# A helical minibinder against Regulator of RpoS

The binder covers a surface of Regulator of RpoS, from an uncultured archaeon, where short helical stretches meet their connecting loops. Leucines, valines and a methionine give this surface a nonpolar character, interspersed with threonines and charged side chains. All structures and outcomes here are computational predictions, and none comes from an assay.

Target sequence: MAKILIIEDEPDVAESERMLLERDDFTVEIALGGAEGIRKIKSAKPNLIVLDLLMPMVSGTDVLDFLKKNGIGIPVVVATALSSVKGTRTELEKSYRIDGFVSKTYLAEDLVREVRSVLQMRKSIKGKD

Starting sequence of the 92-residue binder: SPERLSALVQKARPIIAEYLEEYVGEYLEEKRRLGLSPGEASAAARRASHALARKIVREVKRRYGVRLSRHEKQAIQFKAVLRFKKRVSELQ

Predicted structure:
């Protein structure tokens, strides 16, 4: 049972994401904002992070900077309203590793599928020996 | 709407390009002149990138005569911050 950390400053969005993931048997923790997210990356030791980019104060790029600076390889699925802006994923990937990318418009359709796909890929890589 | 958000971000891109070197340059000079530690440099970069982001929002409003929602401001700001971080990385 994979443990998912949602980092999202809007409580209603975070709860919607949690409900979708828990319906599919994931264990979920929520961090309401980037600062709490950074703290919970350490304490919860999640198997995957669902990350919003557009947060006040400590933004999604601050969380990504933290992961990169500390060599933390937890896979990241970005869930963002910016998915509608052409080139967003490509621009982000020039600086950061992004394992999955989901539109906030299509959370109900895409979130669980993307999370499963990313986790399944990690199992394939780790099981290679 | 997704279309409006995309259009606003595209309008912001040339304005970001216009101011980018000034804000990145001021940050890099501060870092060099003061001999900032990694933590101090991170805080200074955050301040400089957010200053750029605020400038871009003001310019979009002024040049295009538009009102921006909170979410639209955040999107423009995110693109400015991302571009700032990328440019700093290219110069180091």
């Amino acid at each position: 049972m994979a443990k998912i950390l949602i980092i999202e400053d809007e409580p209603d969005v975070a709860e919607s994401e949690r409900m979708l993931l828990e319906r599919d048997d994931f264990t979920v923790e929520i961090a309401l904002g980037g600062a709490e997210g950074i703290r919970k990356i350490k304490s919860a030791k999640p198997n995957l992070i669902v990350l919003d980019l557009l947060m006040p104060m400590v933004s999604g790029t601050d969380v990504l900077d933290f992961l990169k600076k500390n060599g933390i390889g937890i896979p990241v699925v970005v869930a963002t309203a910016l998915s509608s802006v052409k080139g967003t994923r490509t621009e982000l990937e020039k600086s950061y590793r992004i394992d999955g990318f989901v539109s906030k418009t299509y959370l109900a359709e895409d979130l669980v599928r993307e999370v499963r796909s990313v986790l399944q890929m990690r199992k394939s890589i780790k099981g290679k020996d | 709407s997704p279309e409006r958000l995309s259009a606003l971000v595209q309008k912001a891109r040339p304005i970001i390009a216009e101011y980018l070197e000034e804000y990145v340059g001021e940050y890099l000079e501060e870092k060099r002149r003061l001999g900032l530690s990694p933590g101090e440099a991170s805080a200074a970069a955050r301040r400089a990138s957010h200053a750029l982001a605020r400038k871009i929002v003001r310019e979009v409003k002024r040049r295009y005569g538009v009102r921006l929602s909170r979410h639209e401001k955040q999107a423009i700001q995110f693109k400015a911050v991302l571009r700032f971080k990328k440019r700093v990385s290219e110069l180091q």

In the starting model, binder helix 3 supplies most of the contacts, including those of F78 with target L53, L54, T61 and L82. Helix 1 rests against target V85, while R46 of helix 2 reaches the backbone of target M57 and the carboxylate of target D62. Each trial makes an edit to the parent sequence, meaning the best design up to that point, and is compared with it. Edited positions always belong to the binder.

## Helices 2 and 3

Trial 1 makes the edit R70→N in helix 3, where the arginine only grazes target P56. The edit is predicted to be harmless, with no advantage, and the parent sequence is kept. N70 has no persistent contact with the target, which suggests that the arginine's length and charge contribute little here.

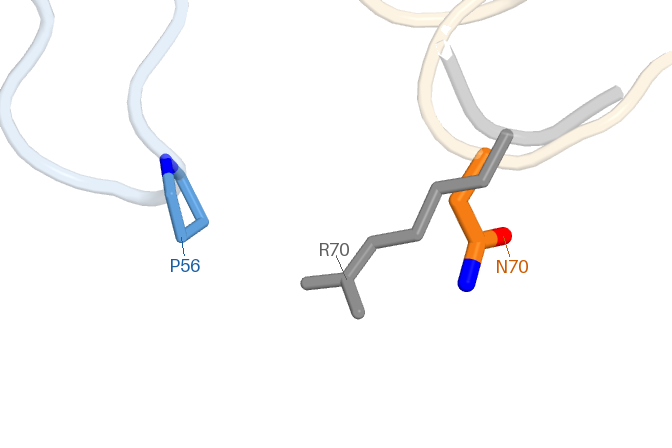
R70→N beside target P56, with the old side chain in gray, the new one in orange and target residues in blue. These views use one predicted model apiece and draw its polar contacts as dashes; the discussion ignores those that don't recur across predictions.

Trial 2 introduces K85→R in helix 3. The lysine donates a hydrogen bond to target T61 and forms a salt bridge with target D65. The predicted effect is negative, so the lysine stays. The variant cannot be placed on the target with confidence, leaving its contacts unknown. Arginine preserves the charge, but its broad, flat guanidinium group may fit poorly where a compact amino group serves both partners.

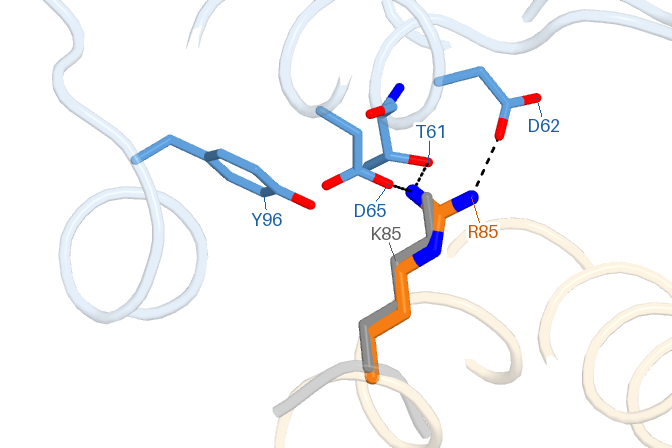
K85→R with target T61, D62, D65 and Y96.

In trial 3, H50→N replaces a helix 2 histidine that brushes target M57. The predicted effect is neutral, and the edit is not adopted. N50 makes no lasting contact, while elsewhere binder L5 settles against target A81. The histidine's light touch appears to be dispensable.

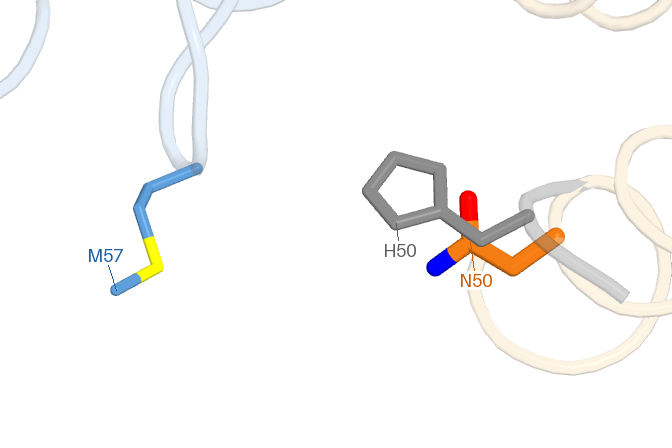
H50→N near target M57.

Trial 4 tests A75→V, at a helix 3 alanine in marginal contact with target L54 and L82. Predicted binding is essentially unchanged, and the parent sequence stands. The larger valine does pack against target L82, but binder R46 loses its hydrogen bond to target M57 and its salt bridge with target D62. The gain and the losses may offset each other.

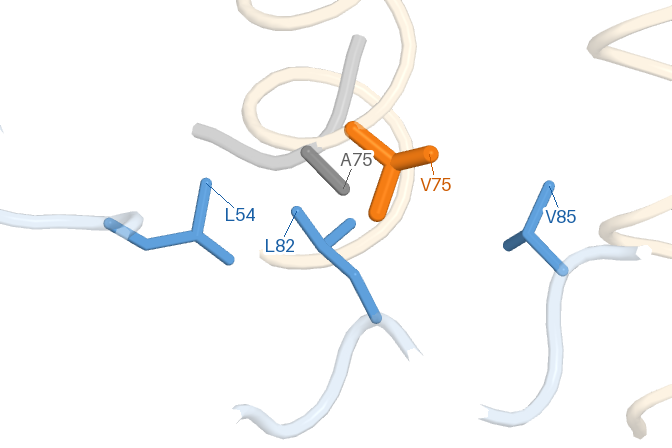
A75→V with target L54, L82 and V85.

Trial 5 returns to the arginine that skims target P56, with R70→K. This exchange is predicted to be harmless and is not carried forward. The lysine comes just within reach of target E10, an approach probably too loose for the opposite charges to offer any benefit.

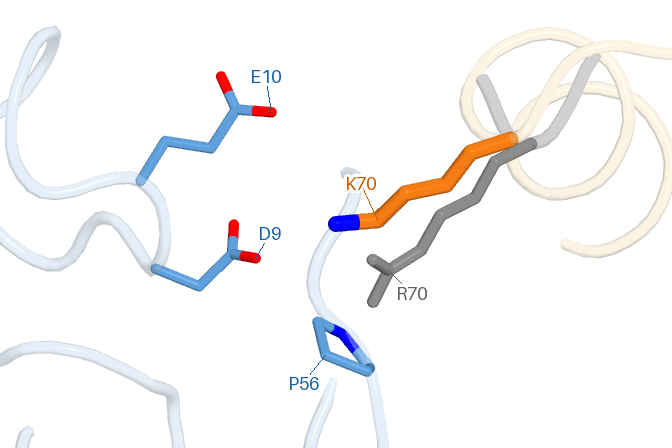
R70→K with target D9, E10 and P56.

In trial 6, R70→W puts a large aromatic ring in place of the same arginine next to target P56. The edit is predicted to be harmful and is discarded. No reliable pose emerges for the variant. Since asparagine and lysine are both tolerated, loss of the arginine is an unlikely cause, and the rigid bulk of tryptophan may instead be hard to accommodate.

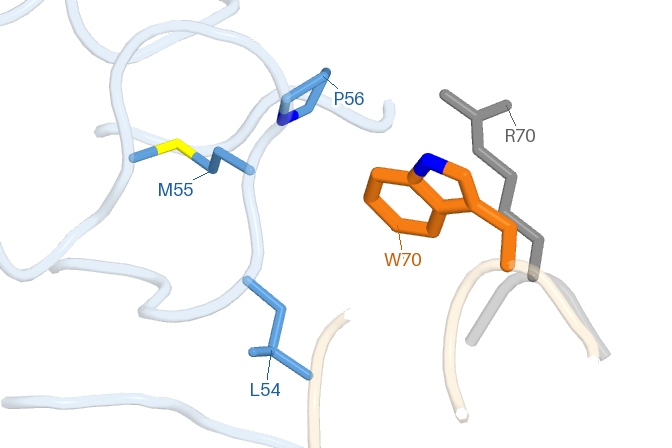
R70→W with target L54, M55 and P56.

## Helix 1 and the face of helix 3

Trial 7 applies L5→A to helix 1, where the leucine packs against target V85. Here the predicted effect is negative, and L5 is retained. The position of the binder becomes uncertain, so no new contacts can be described. A methyl group probably cannot reach far enough to cover the valine, implying that this nonpolar contact helps to seat helix 1.

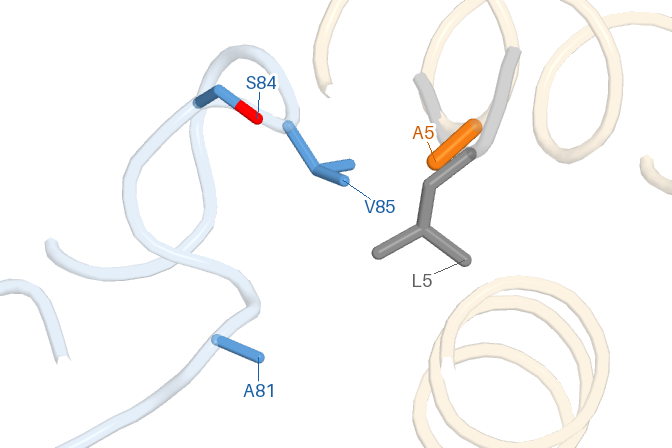
L5→A with target A81, S84 and V85.

Trial 8 exchanges the arginine bordering target P56 for a neutral amide, R70→Q. The prediction shows no real difference, and the parent sequence remains. Like asparagine, glutamine finds no stable partner on the target, supporting the view that this position needs no positive charge.

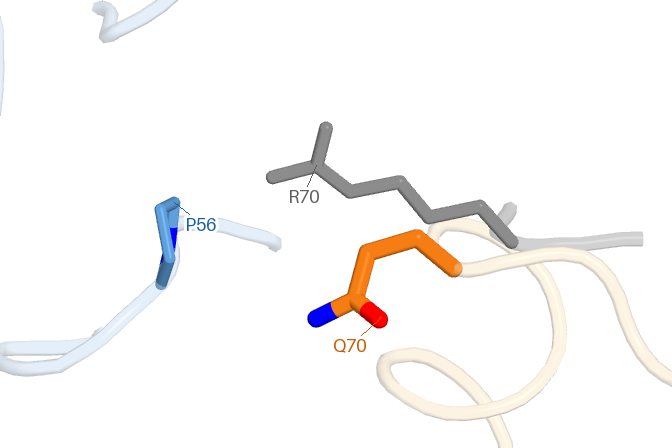
R70→Q beside target P56.

The edit in trial 9 is L82→V, which shortens a helix 3 side chain lying against target E91 and L92. It is predicted to be harmless, but brings no gain and is set aside. The valine only lightly touches target T61 and L92. Binder V81 now packs against target V58, and binder F78 loses its packing with target L54. These shifts suggest that the helix can redistribute its nonpolar contacts at little net cost.

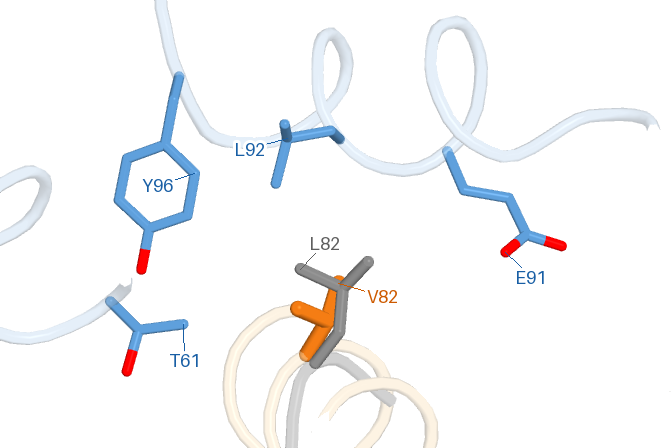
Binder L82→V with target T61, E91, L92 and Y96.

Trial 10, H71→A, removes a helix 3 imidazole that makes faint contact with target L54. The predicted effect is negligible, so the parent sequence is unchanged. Alanine has no consistent contact with the target, and the ring it replaces seems to add little.

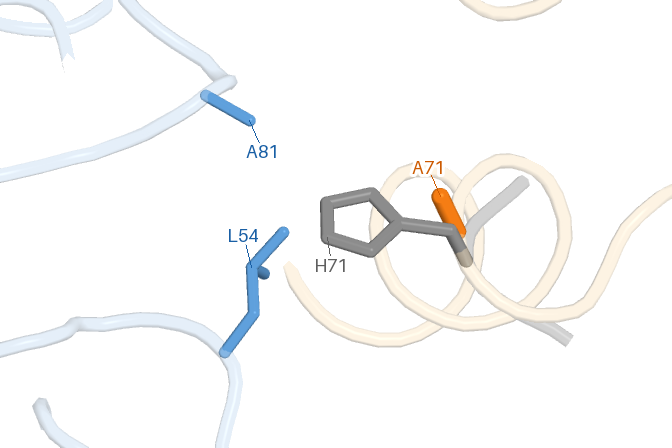
H71→A with target L54 and A81.

Trial 11 uses K85→D to reverse the charge of the lysine that bonds to target T61 and D65. The reversal is predicted to be harmful and is rejected. No dependable binding pose is found. Aspartate would bring a negative charge toward target D62 and D65, and it lacks the lysine's hydrogen bond donor. Taken with the arginine result, this suggests that the site depends on side-chain shape and reach as well as charge.

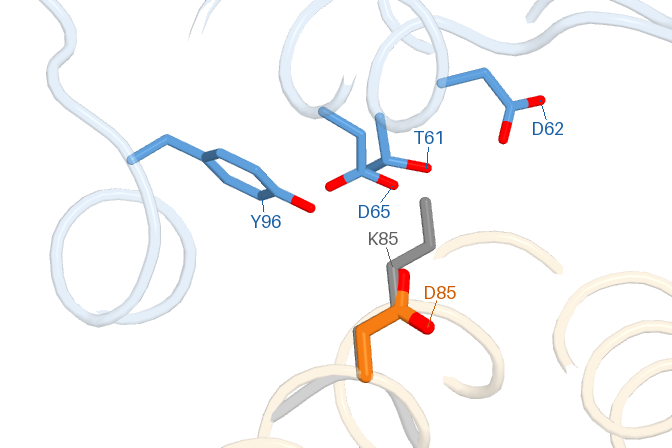
K85→D, laid onto the pose of the parent sequence, with target T61, D62, D65 and Y96.

In trial 12, R70→S trims the arginine at the edge of target P56 to a small polar residue. Its predicted effect is neutral, and R70 stays. Serine keeps no regular contact, and binder L82 no longer packs against target E91. Position 70 thus accepts polar side chains of quite different lengths, with tryptophan the only harmful replacement among those modelled.

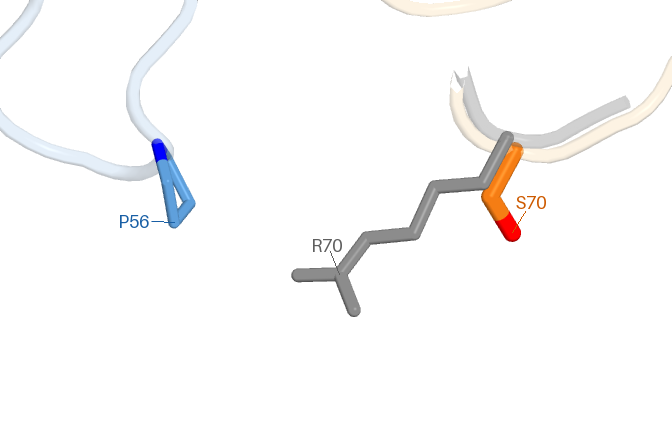
R70→S beside target P56.

## The target surface from S84 to S95

Trial 13 makes the edit S6→N in helix 1, where serine has only glancing contact with target S84 and V85. The edit is predicted to be helpful, and the variant becomes the parent sequence. N6 packs against target V85 and forms a hydrogen bond with the backbone of target K86. Loops often leave backbone groups free to pair, and the longer asparagine probably reaches one that serine cannot.

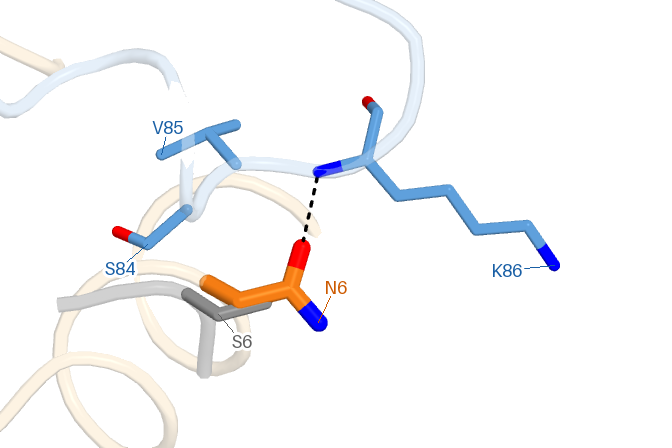
S6→N with target S84, V85 and K86.

Trial 14 adds K86→R in binder helix 3, at a lysine that lies against target K94. The predicted effect is positive, and the arginine joins N6 in the parent sequence. R86 also packs against target K94, with the two positive charges close together. Elsewhere, a salt bridge between binder R70 and target E10, present in the model with N6 alone, disappears. These contacts do not explain the improvement.

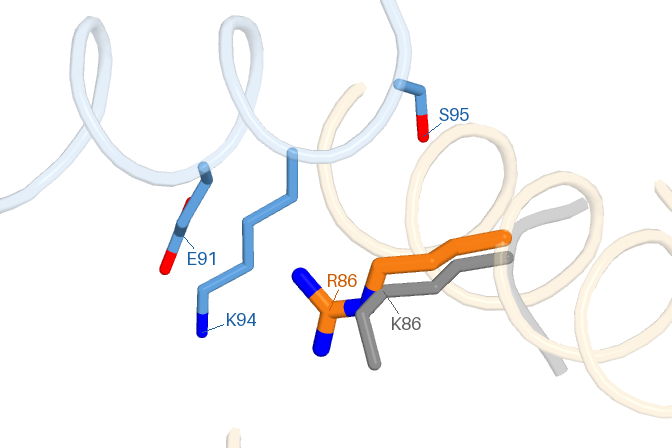
Binder K86→R with target E91, K94 and S95.

## Helix 3 opposite target T88 and E91

Trial 15 tests K79→F. The lysine forms a hydrogen bond with target T88 and a salt bridge with target E91, neither of which a phenyl ring can make. The predicted effect is strongly positive, and F79 enters the parent sequence. The ring packs against target L82, V85, T88 and E91. The likely explanation is that this site is largely nonpolar, lined by leucine, valine and the carbon portions of threonine and glutamate. Burying that surface appears to be worth much more than the lysine's polar bonds, which must compete with water.

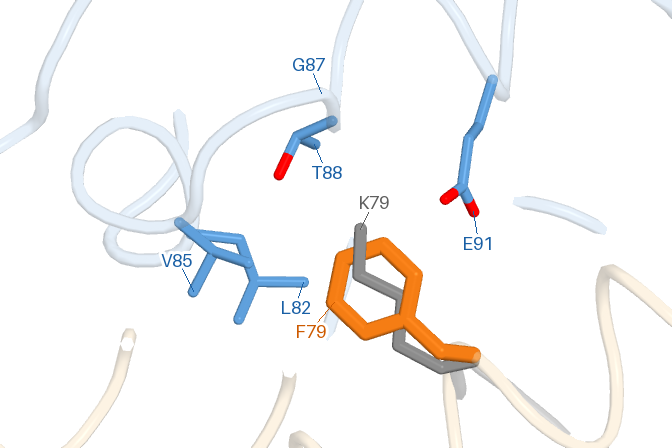
K79→F with target L82, V85, G87, T88 and E91.

In trial 16, F79→M substitutes a flexible nonpolar chain for the ring resting on target L82, V85, T88 and E91. Methionine is predicted to be harmful, and the phenylalanine is kept. M79 merely brushes target E91. Binder L5 gains packing with target A81 and binder R70 forms salt bridges with target D9 and E10, but these do not make up the difference. Nonpolar character alone seems insufficient without the breadth and rigidity of the ring.

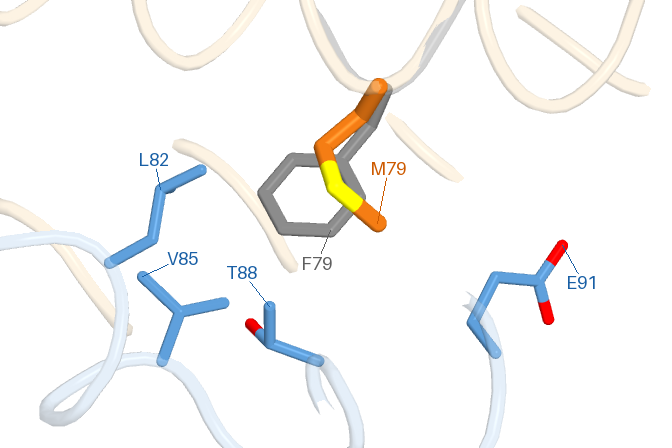
F79→M with target L82, V85, T88 and E91.

Trial 17 places a polar amide against the same patch of target L82, V85, T88 and E91, with F79→Q. The predicted effect is strongly negative, and the parent sequence again stands. Q79 has only slight contact with target V85 and T88. Glutamine probably both fails to fill the site and suits its nonpolar lining poorly, which would account for a larger penalty than that of methionine.

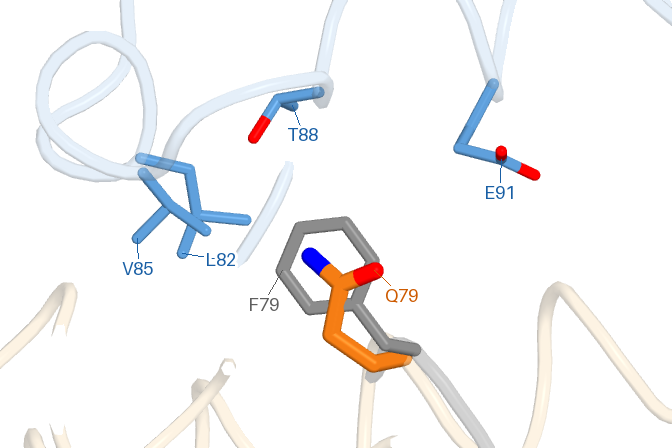
F79→Q with target L82, V85, T88 and E91.

## The assembled interface

The best design overall carries S6→N + K79→F + K86→R. It is predicted to bind far better than the starting design, and its interface is modelled with confidence.

Final sequence: SPERLNALVQKARPIIAEYLEEYVGEYLEEKRRLGLSPGEASAAARRASHALARKIVREVKRRYGVRLSRHEKQAIQFFAVLRFKRRVSELQ

In this model, the unedited binder residues Q10 and R13 join N6 in hydrogen bonding to the backbone of target K86, and R13 forms a salt bridge with target E91. Binder K85 pairs with target D62 as well as D65. These additional contacts cannot be assigned to a particular edit.

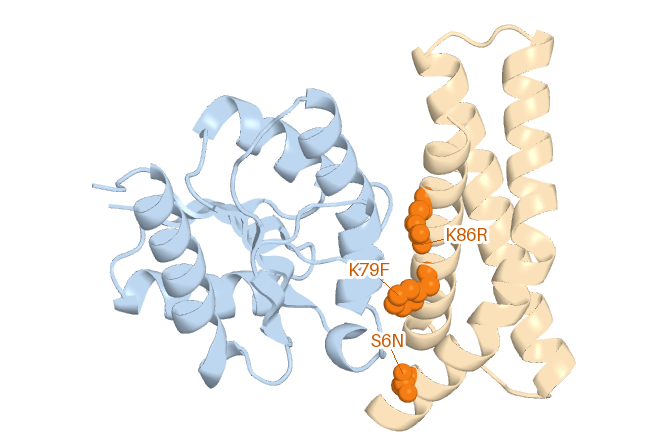
The whole final complex, with the target in pale blue, the binder in pale orange and the side chains that differ from the start as orange spheres.

## What the target wants from a binder

The predictions favor a nonpolar center with well-placed polar contacts around it. At binder position 79 they favor a broad aromatic ring over target L82, V85, T88 and E91. Beside it, F78 covers target L53, L54, T61 and L82, although no edit tests its importance. On helix 1, they favor leucine over alanine at position 5, which shares target V85 with binder V9, and an asparagine at position 6 that reaches the backbone of target K86. Lysine is preferred at binder position 85, facing target T61, D62 and D65, and arginine at binder position 86, for reasons that remain unclear.

Binder positions 50, 70 and 71 appear to contribute little, and valine is tolerated at binder positions 75 and 82. The substitutions predicted to be worth avoiding are tryptophan at binder position 70, alanine at 5, arginine or aspartate at 85, and flexible chains in place of the ring at 79, particularly polar or charged ones.